Shaping a minibinder to a Lactobacillaceae acyltransferase

The surface covered in this design is the exposed edge of a β-sheet in an acyltransferase from Lactobacillaceae, together with the helices on either side of it. The binder is a small protein of 72 residues. All structures and binding effects described here come from computation, and none has been measured in a laboratory.

Target sequence: MINLGTNGPPTKHDINSVLKTVGSKRQIFWINTRVPRHWQNTTNRLISQTAKKHANVHVVNWYRASKGHAGWFASDRVHVDLTGAIHYTHTLAAEIAKDLN

Starting binder sequence: QIFVIALNPKSPGSKTKQKEILKEFTEIFDKIFDKHNPKSIEDIEKAIKEALKRIAKVVKKYGRDALFAFLQ

This is the structural model for those sequences.
Amino acid sequence: MINLGTNGPPTKHDINSVLKTVGSKRQIFWINTRVPRHWQNTTNRLISQTAKKHANVHVVNWYRASKGHAGWFASDRVHVDLTGAIHYTHTLAAEIAKDLN
Amino acid sequence: QIFVIALNPKSPGSKTKQKEILKEFTEIFDKIFDKHNPKSIEDIEKAIKEALKRIAKVVKKYGRDALFAFLQ
């Protein structure tokens, strides 16, 4: 089961903890969110800002890829269904492939 | 080498527990991507799916506290 942000936006402390634990020698692919919540845009801005500040952080733009695809989400409109999981994995893999080149 | 974050790294109630979960995820991604060294989108998708199967075990161990849980 994929948790697509049912818990609200990360704090700066949460972001910094991830960066410190993972380290700067790894490339981080941070997937943004599409959720029917008032904090969606704040969360996506924080992810984008983090990628701008840290050369090893790359945004995987699920928000854009999933636009107009309600059928990729379960009935709760939060979690992906089977079709959505396929496209989610593809969106991530395409970004990784792009950055490895 | 590669670490994937799906969304929002919510604190699981303690910083020590969150660090343990992140370290386990880091090791999974390191191992899978080092083993397969995938280059094409198709091969990267296979590596991600294998990593997610291992991540599912971590999610089961830590419950809903895991930040990157994929697949049921």
């Amino acid at each position: 089961m994929i948790n697509l942000g049912t818990n609200g936006p990360p704090t700066k402390h949460d972001i910094n903890s991830v960066l410190k634990t993972v380290g700067s020698k790894r490339q981080i692919f941070w997937i943004n969110t599409r959720v029917p919540r008032h904090w969606q845009n704040t969360t996506n801005r924080l992810i984008s800002q983090t990628a701008k500040k840290h050369a090893n952080v790359h945004v995987v733009n699920w928000y854009r890829a999933s636009k107009g695809h309600a059928g990729w989400f379960a009935s709760d409109r939060v979690h992906v269904d089977l079709t959505g999981a396929i496209h989610y994995t593809h969106t991530l893999a395409a970004e990784i492939a792009k950055d490895l080149n | 080498q590669i670490f994937v974050i799906a969304l929002n790294p919510k604190s699981p109630g303690s910083k020590t527990k969150q660090k343990e979960i992140l370290k386990e995820f880091t090791e999974i991604f390191d191992k899978i991507f080092d083993k397969h060294n995938p280059k094409s989108i198709e091969d990267i998708e296979k590596a991600i799916k294998e990593a997610l199967k291992r991540i599912a075990k971590v999610v089961k161990k830590y419950g809903r506290d895991a930040l990157f849980a994929f697949l049921q």

At the outset, the binder's N-terminal strand extends the sheet through backbone hydrogen bonds to target Gln27, Phe29 and Ile31. The loop that follows lies near target Asn7 to Asp14. The binder's first helix meets target Val18, Thr21 and Arg26, while its second runs along the target helix from Thr89 to Ala97. Each step applies one or more binder mutations to the best design so far and is judged against that design.

The first step, L7V + K10R + Q72R, leaves computed binding about level. Binder residue 7 trades contact with target Leu4 for contact with Thr33 and a backbone hydrogen bond to Ile31. Arg10 stays against target Asn7 but lacks the lysine's hydrogen bond, and Arg72 only grazes target Leu82. Gains and losses may cancel, and the starting design is retained.

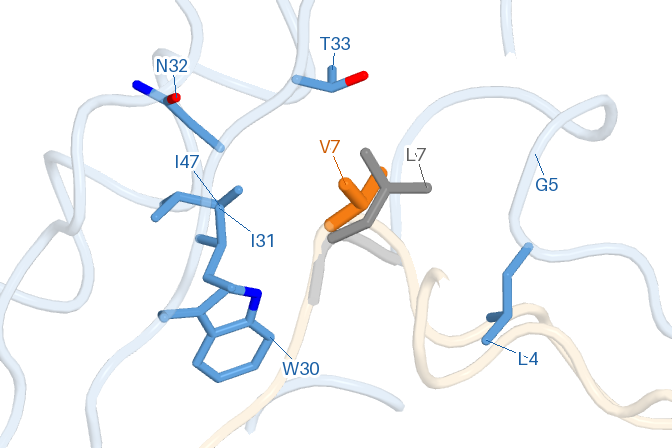
L7V near target Leu4, Ile31 and Thr33, with the old side chain in gray, the new one in orange and target residues in blue. Here and below, any dashes link polar atoms that lie close in one sampled model; the text follows the consensus of the predictions, so the two can differ.

A6V + L71I underperforms in silico. Binder Ala6 had little contact, whereas Val6 bonds to the backbone of target Ile2 and lies against Ile2, Val18, Ile28 and Trp30. However, Ile71 loses the leucine's backbone hydrogen bond to target Met1, and binder Glu45 slips off target Thr89. The added nonpolar contact apparently fails to compensate, and both mutations are dropped.

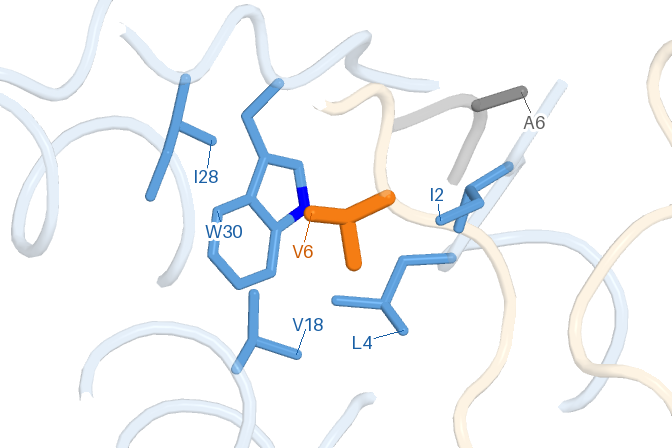
A6V with target Ile2, Val18, Ile28 and Trp30, the old binder overlaid on the new pose.

With K15I, computed binding goes down. Binder Lys15 hydrogen-bonds to target His13, but isoleucine has no polar side-chain group and finds no lasting partner. This loop position seems better served by a long, polar residue, so the lysine stays.

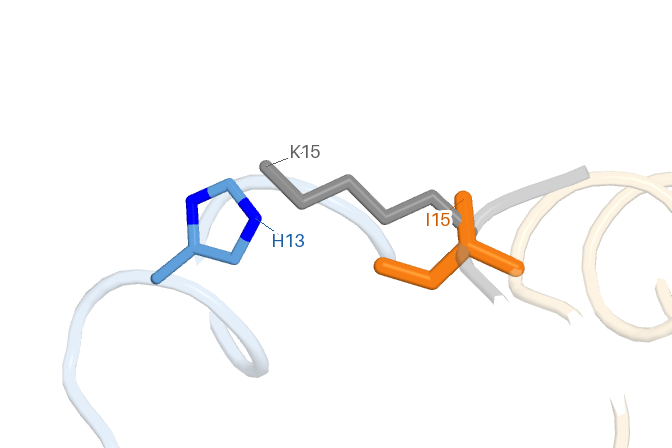
K15I beside target His13.

K10P + F70I ranks about the same as the starting design. Pro10 gives up the lysine's hydrogen bond and only brushes target Asn7. Ile70 loses the phenylalanine's contacts with target Met1, Ile2 and Tyr88. These loop contacts probably contribute little, but the pair offers no advantage and is not adopted.

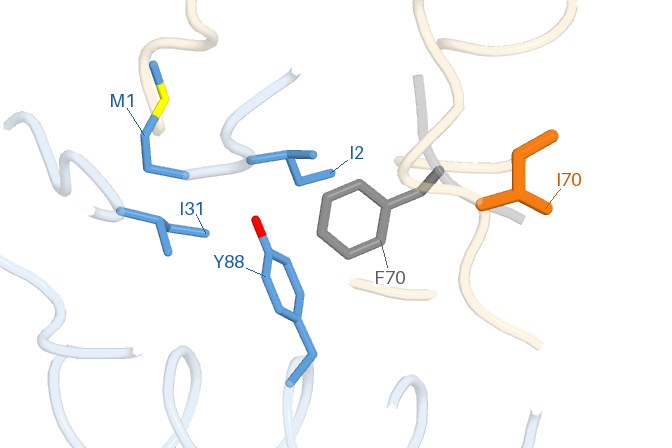
F70I with target Met1, Ile2, Ile31 and Tyr88.

F3H + S11W + K39W is inferior by the score. Binder Phe3 rested on target Val22 and paired with the backbone of Gln27 and Phe29; His3 keeps none of this, and the binder shifts. Trp11 finds no stable contact, although Trp39 of the binder reaches target Leu100 and Asn101. A more polar ring disturbing the strand is a plausible cause, though it is not tested alone. The set is discarded.

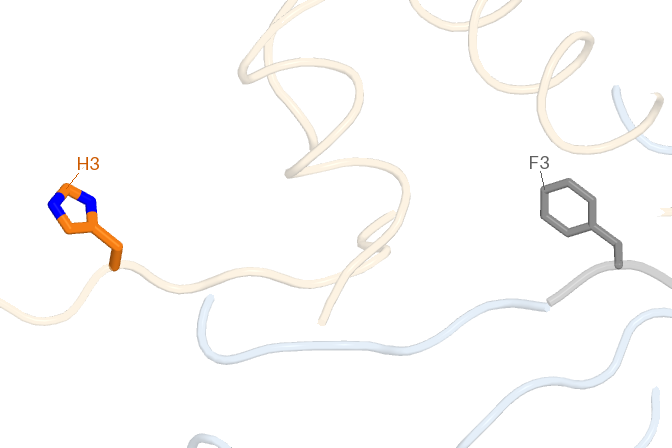
F3H with the old binder overlaid on the new pose and no target residue near enough to draw.

A6K + E45K ranks far lower and is rejected. The variant cannot be placed reliably on the target, so only the old contacts offer clues. Binder Glu45 lay against target Thr89, His90 and Ala93 and hydrogen-bonded to His90, and lysine reverses its charge. Lys6 brings a long, charged chain to where a small alanine sat near target Ile31 and Tyr88. Either could be responsible.

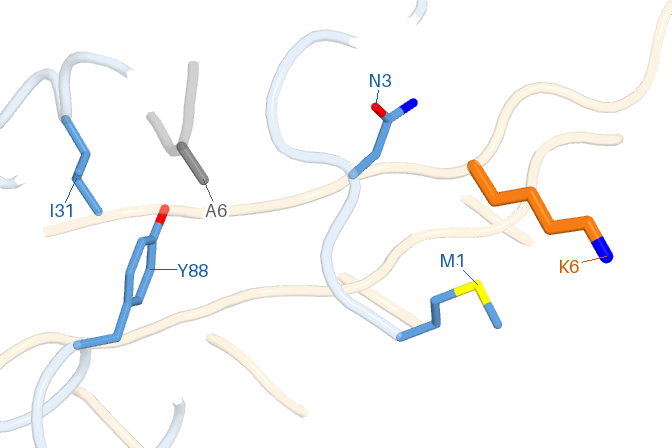
A6K near target Met1, Asn3, Ile31 and Tyr88, the variant overlaid on the earlier design's pose.

Computed binding falls with I5S + S11H + A69N. Binder Ser5 preserves the strand's hydrogen bonds and still touches target Trp30, but it no longer reaches Val18. His11 and Asn69 make only glancing contacts. A small hydroxyl side chain is probably a poor substitute for isoleucine in this nonpolar patch, and the starting design remains the reference.

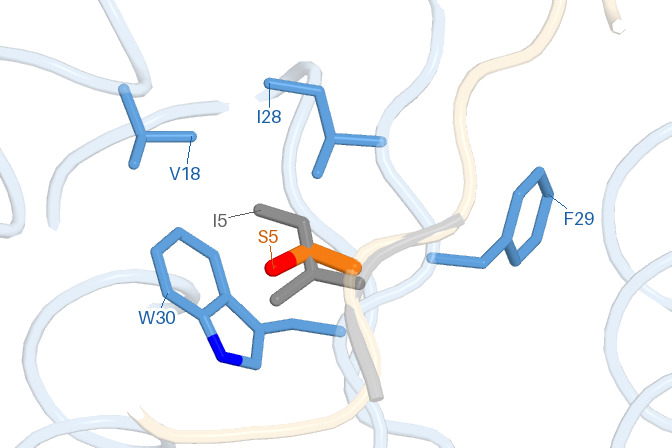
I5S among target Val18, Ile28, Phe29 and Trp30.

A6N + T26Y + L52F outperforms the starting design in silico. Binder Thr26 touched only target Arg26, while the broad ring of Tyr26 also covers Thr21 and Val22. Phe52 reaches target Leu92, which the leucine did not steadily contact, and Asn6 settles against target Ile31. Fuller coverage of the flanking helices is a likely explanation, but no single mutation can be credited. All three are carried forward.

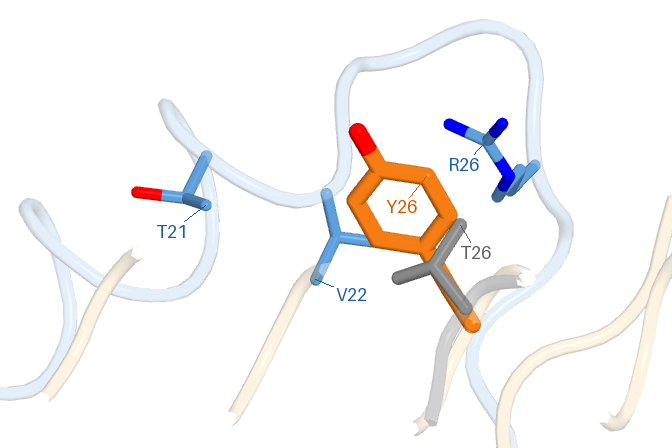
T26Y with target Thr21, Val22 and Arg26.

N8D sends computed binding sharply down. Binder Asn8 hydrogen-bonded to the backbone of target Gly8, whereas Asp8 bonds to Asn7. The binder moves, losing contacts with target Trp30, Ile31 and Leu92. Aspartate matches asparagine in size but is charged and cannot donate a side-chain hydrogen bond, which may explain so large an effect. Asn8 is kept.

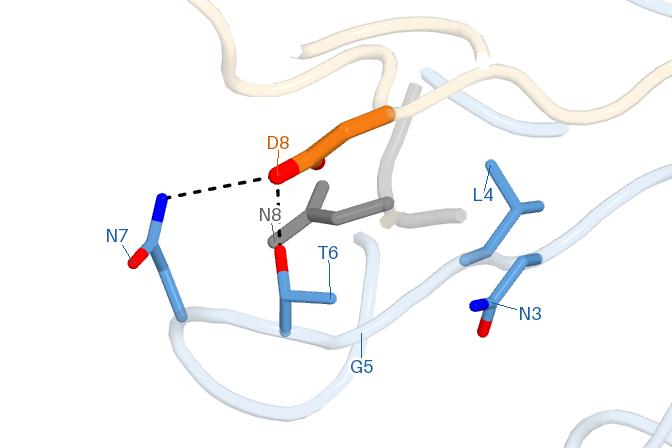
N8D near target Asn3 to Asn7, the old binder overlaid on the new pose.

I44F + Q72I ranks lower than the best design so far. Binder Phe44 touches the same target residues as the isoleucine did, Ala93, Ile96 and Ala97, while neighboring Ile48 loses its hold on Ile96. Ile72 gains contact with target Ile2 and Tyr88. The bulkier ring may crowd a closely fitted helix pair, though Q72I could share the blame. Neither is retained.

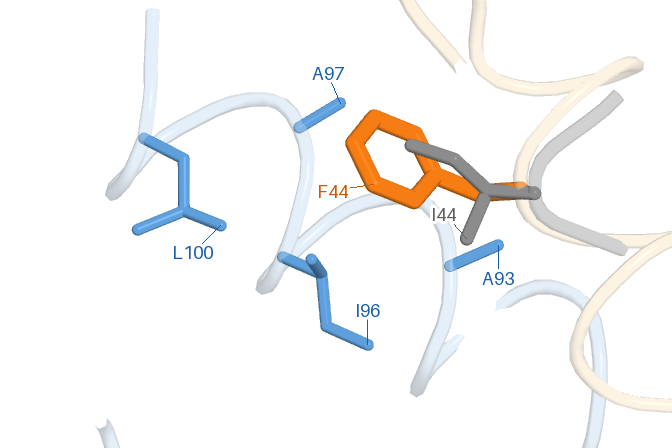
I44F against target Ala93, Ile96, Ala97 and Leu100.

I5L + I55E is superior by the score. Binder Leu5 keeps the backbone bonds to target Phe29 and Ile31 and the contact with Trp30, though in this model it lacks the isoleucine's contact with Ile28. Residue 55 has no persistent target contact in either form, and binder Lys10 gains a hydrogen bond to the backbone of target Asn7. The contacts do not clearly explain the improvement. This variant becomes the best design so far.

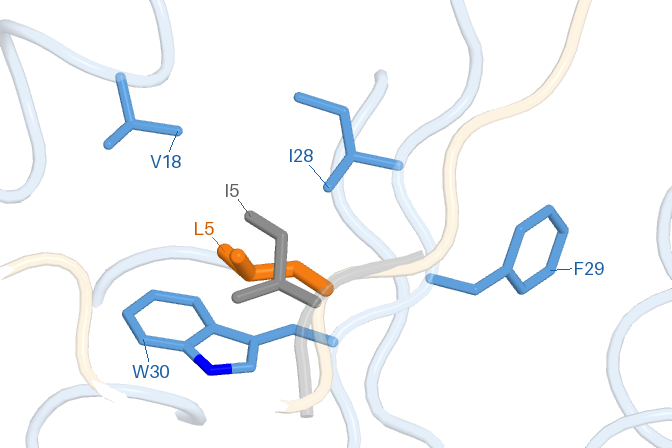
I5L with target Val18, Ile28, Phe29 and Trp30.

With P9R, computed binding goes up. Binder Pro9 sat against target Pro10, Val18 and Trp30, whereas Arg9 lies on target Trp39, an aromatic surface suited to a flat, positively charged group. Binder Leu7 now contacts target Pro10 and Ile15 and forms a backbone hydrogen bond with Trp30, although Asn8 and Lys10 each give up an interaction. Removing the rigid proline may let the loop settle into a better arrangement. Arg9 is carried forward.

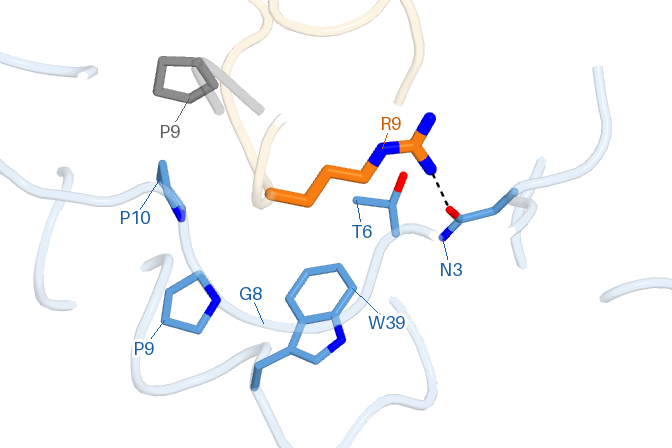
P9R with target Gly8, Pro9, Pro10 and Trp39, the old binder overlaid on the new pose.

I2V + Y26I + F29Y makes no appreciable difference in silico. Binder Val2 stays on target Phe29 and adds Leu100, while binder residue 29 remains without a regular partner. Ile26 covers target Thr21, Val22 and Arg26 just as the tyrosine did, suggesting that this site needs nonpolar bulk more than an aromatic ring. The best design so far is unchanged.

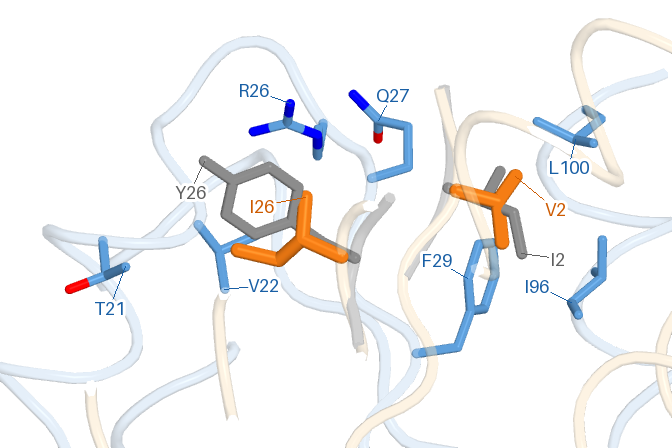
Y26I and I2V with target Thr21, Val22, Arg26, Phe29 and Leu100.

L5A underperforms in silico. In the current model, binder Leu5 reaches target Val18, Ile28 and Trp30. Alanine maintains the strand pairing but of these touches only Trp30. As with serine earlier, a short side chain appears to leave the patch underfilled, so the leucine remains.

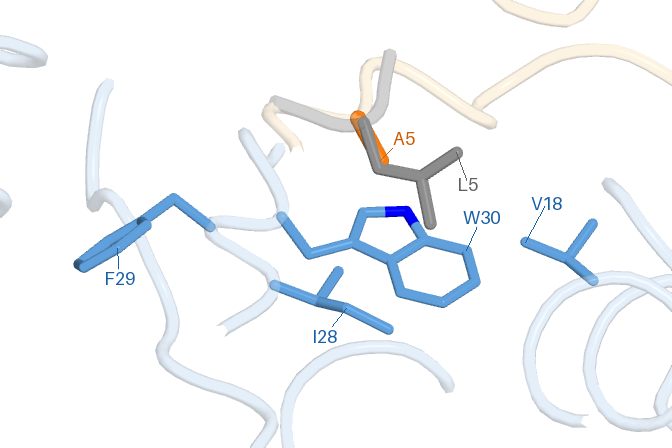
L5A among target Val18, Ile28, Phe29 and Trp30.

R9V + L22F + D30Y is greatly inferior by the score, and no trustworthy binding arrangement emerges. The mutations remove binder Arg9 from target Trp39, enlarge binder Leu22 where it meets target Val18 and Thr21, and eliminate the salt bridge from binder Asp30 to target Arg26. Their separate effects cannot be resolved, and all are discarded.

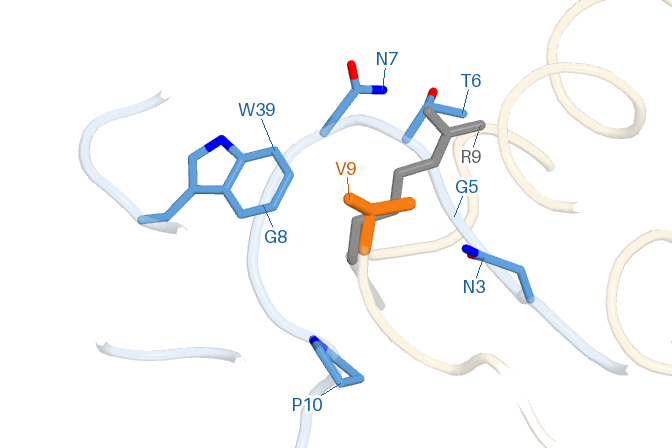
R9V near target Asn7, Gly8, Pro10 and Trp39.

L22Q ranks far lower as well and is not kept. Binder Gln22 loses the leucine's contacts with target Val18 and Thr21, and the binder changes position. Its strand suffers too, with Val4 leaving target Ile31 and Leu5 leaving Trp30. Leu22 therefore seems to be a hydrophobic anchor that a polar amide cannot replace.

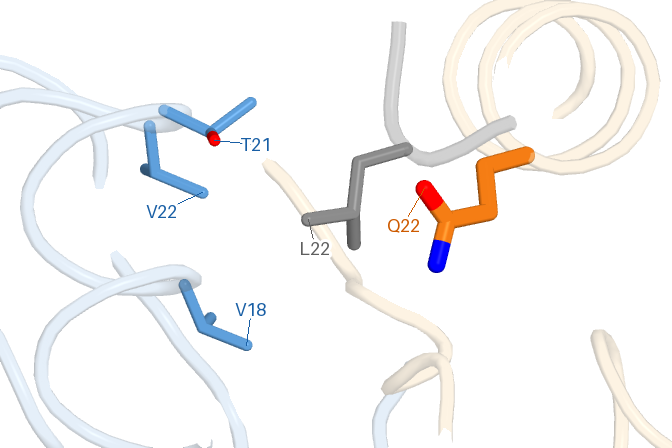
L22Q with target Val18, Thr21 and Val22.

The best design overall is the one reached with P9R, carrying I5L + A6N + P9R + T26Y + L52F + I55E. It ranks far higher than the starting binder, and its interface is predicted with confidence.

Final binder sequence: QIFVLNLNRKSPGSKTKQKEILKEFYEIFDKIFDKHNPKSIEDIEKAIKEAFKREAKVVKKYGRDALFAFLQ

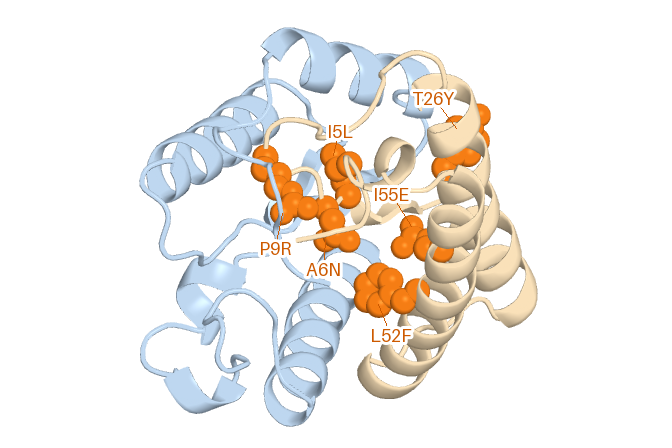
The final complex, with the target in pale blue, the binder in pale orange and side chains that differ from the start as orange spheres.

The predictions favor a binder that pairs a strand with target Gln27 to Ile31 and supports it with nonpolar side chains. Binder Phe3 sits on target Val22, and position 5 does best with a large aliphatic residue, such as leucine, facing Val18, Ile28 and Trp30. On the first helix, the models favor Leu22 against target Val18 and Thr21, with tyrosine or isoleucine at position 26 and Asp30 paired with target Arg26. On the second, Ile44, Ile48 and Phe52 cover the target's Leu92 to Ala97 face, while Glu45 bonds to His90. The binder's loop is predicted to do best with a neutral amide at position 8, arginine at 9 for target Trp39, and lysine at 15 near target His13 and Asp14.

Single mutations argue most directly against a small residue at binder position 5, aspartate at 8, isoleucine at 15 and a polar residue at 22. Combined mutations give less certain warnings against histidine at 3, lysine at 6 or 45, and extra bulk at 22 or 44. Added contacts at the edges do not by themselves raise computed binding, and the favored designs keep the paired strand and its hydrophobic neighbors in place.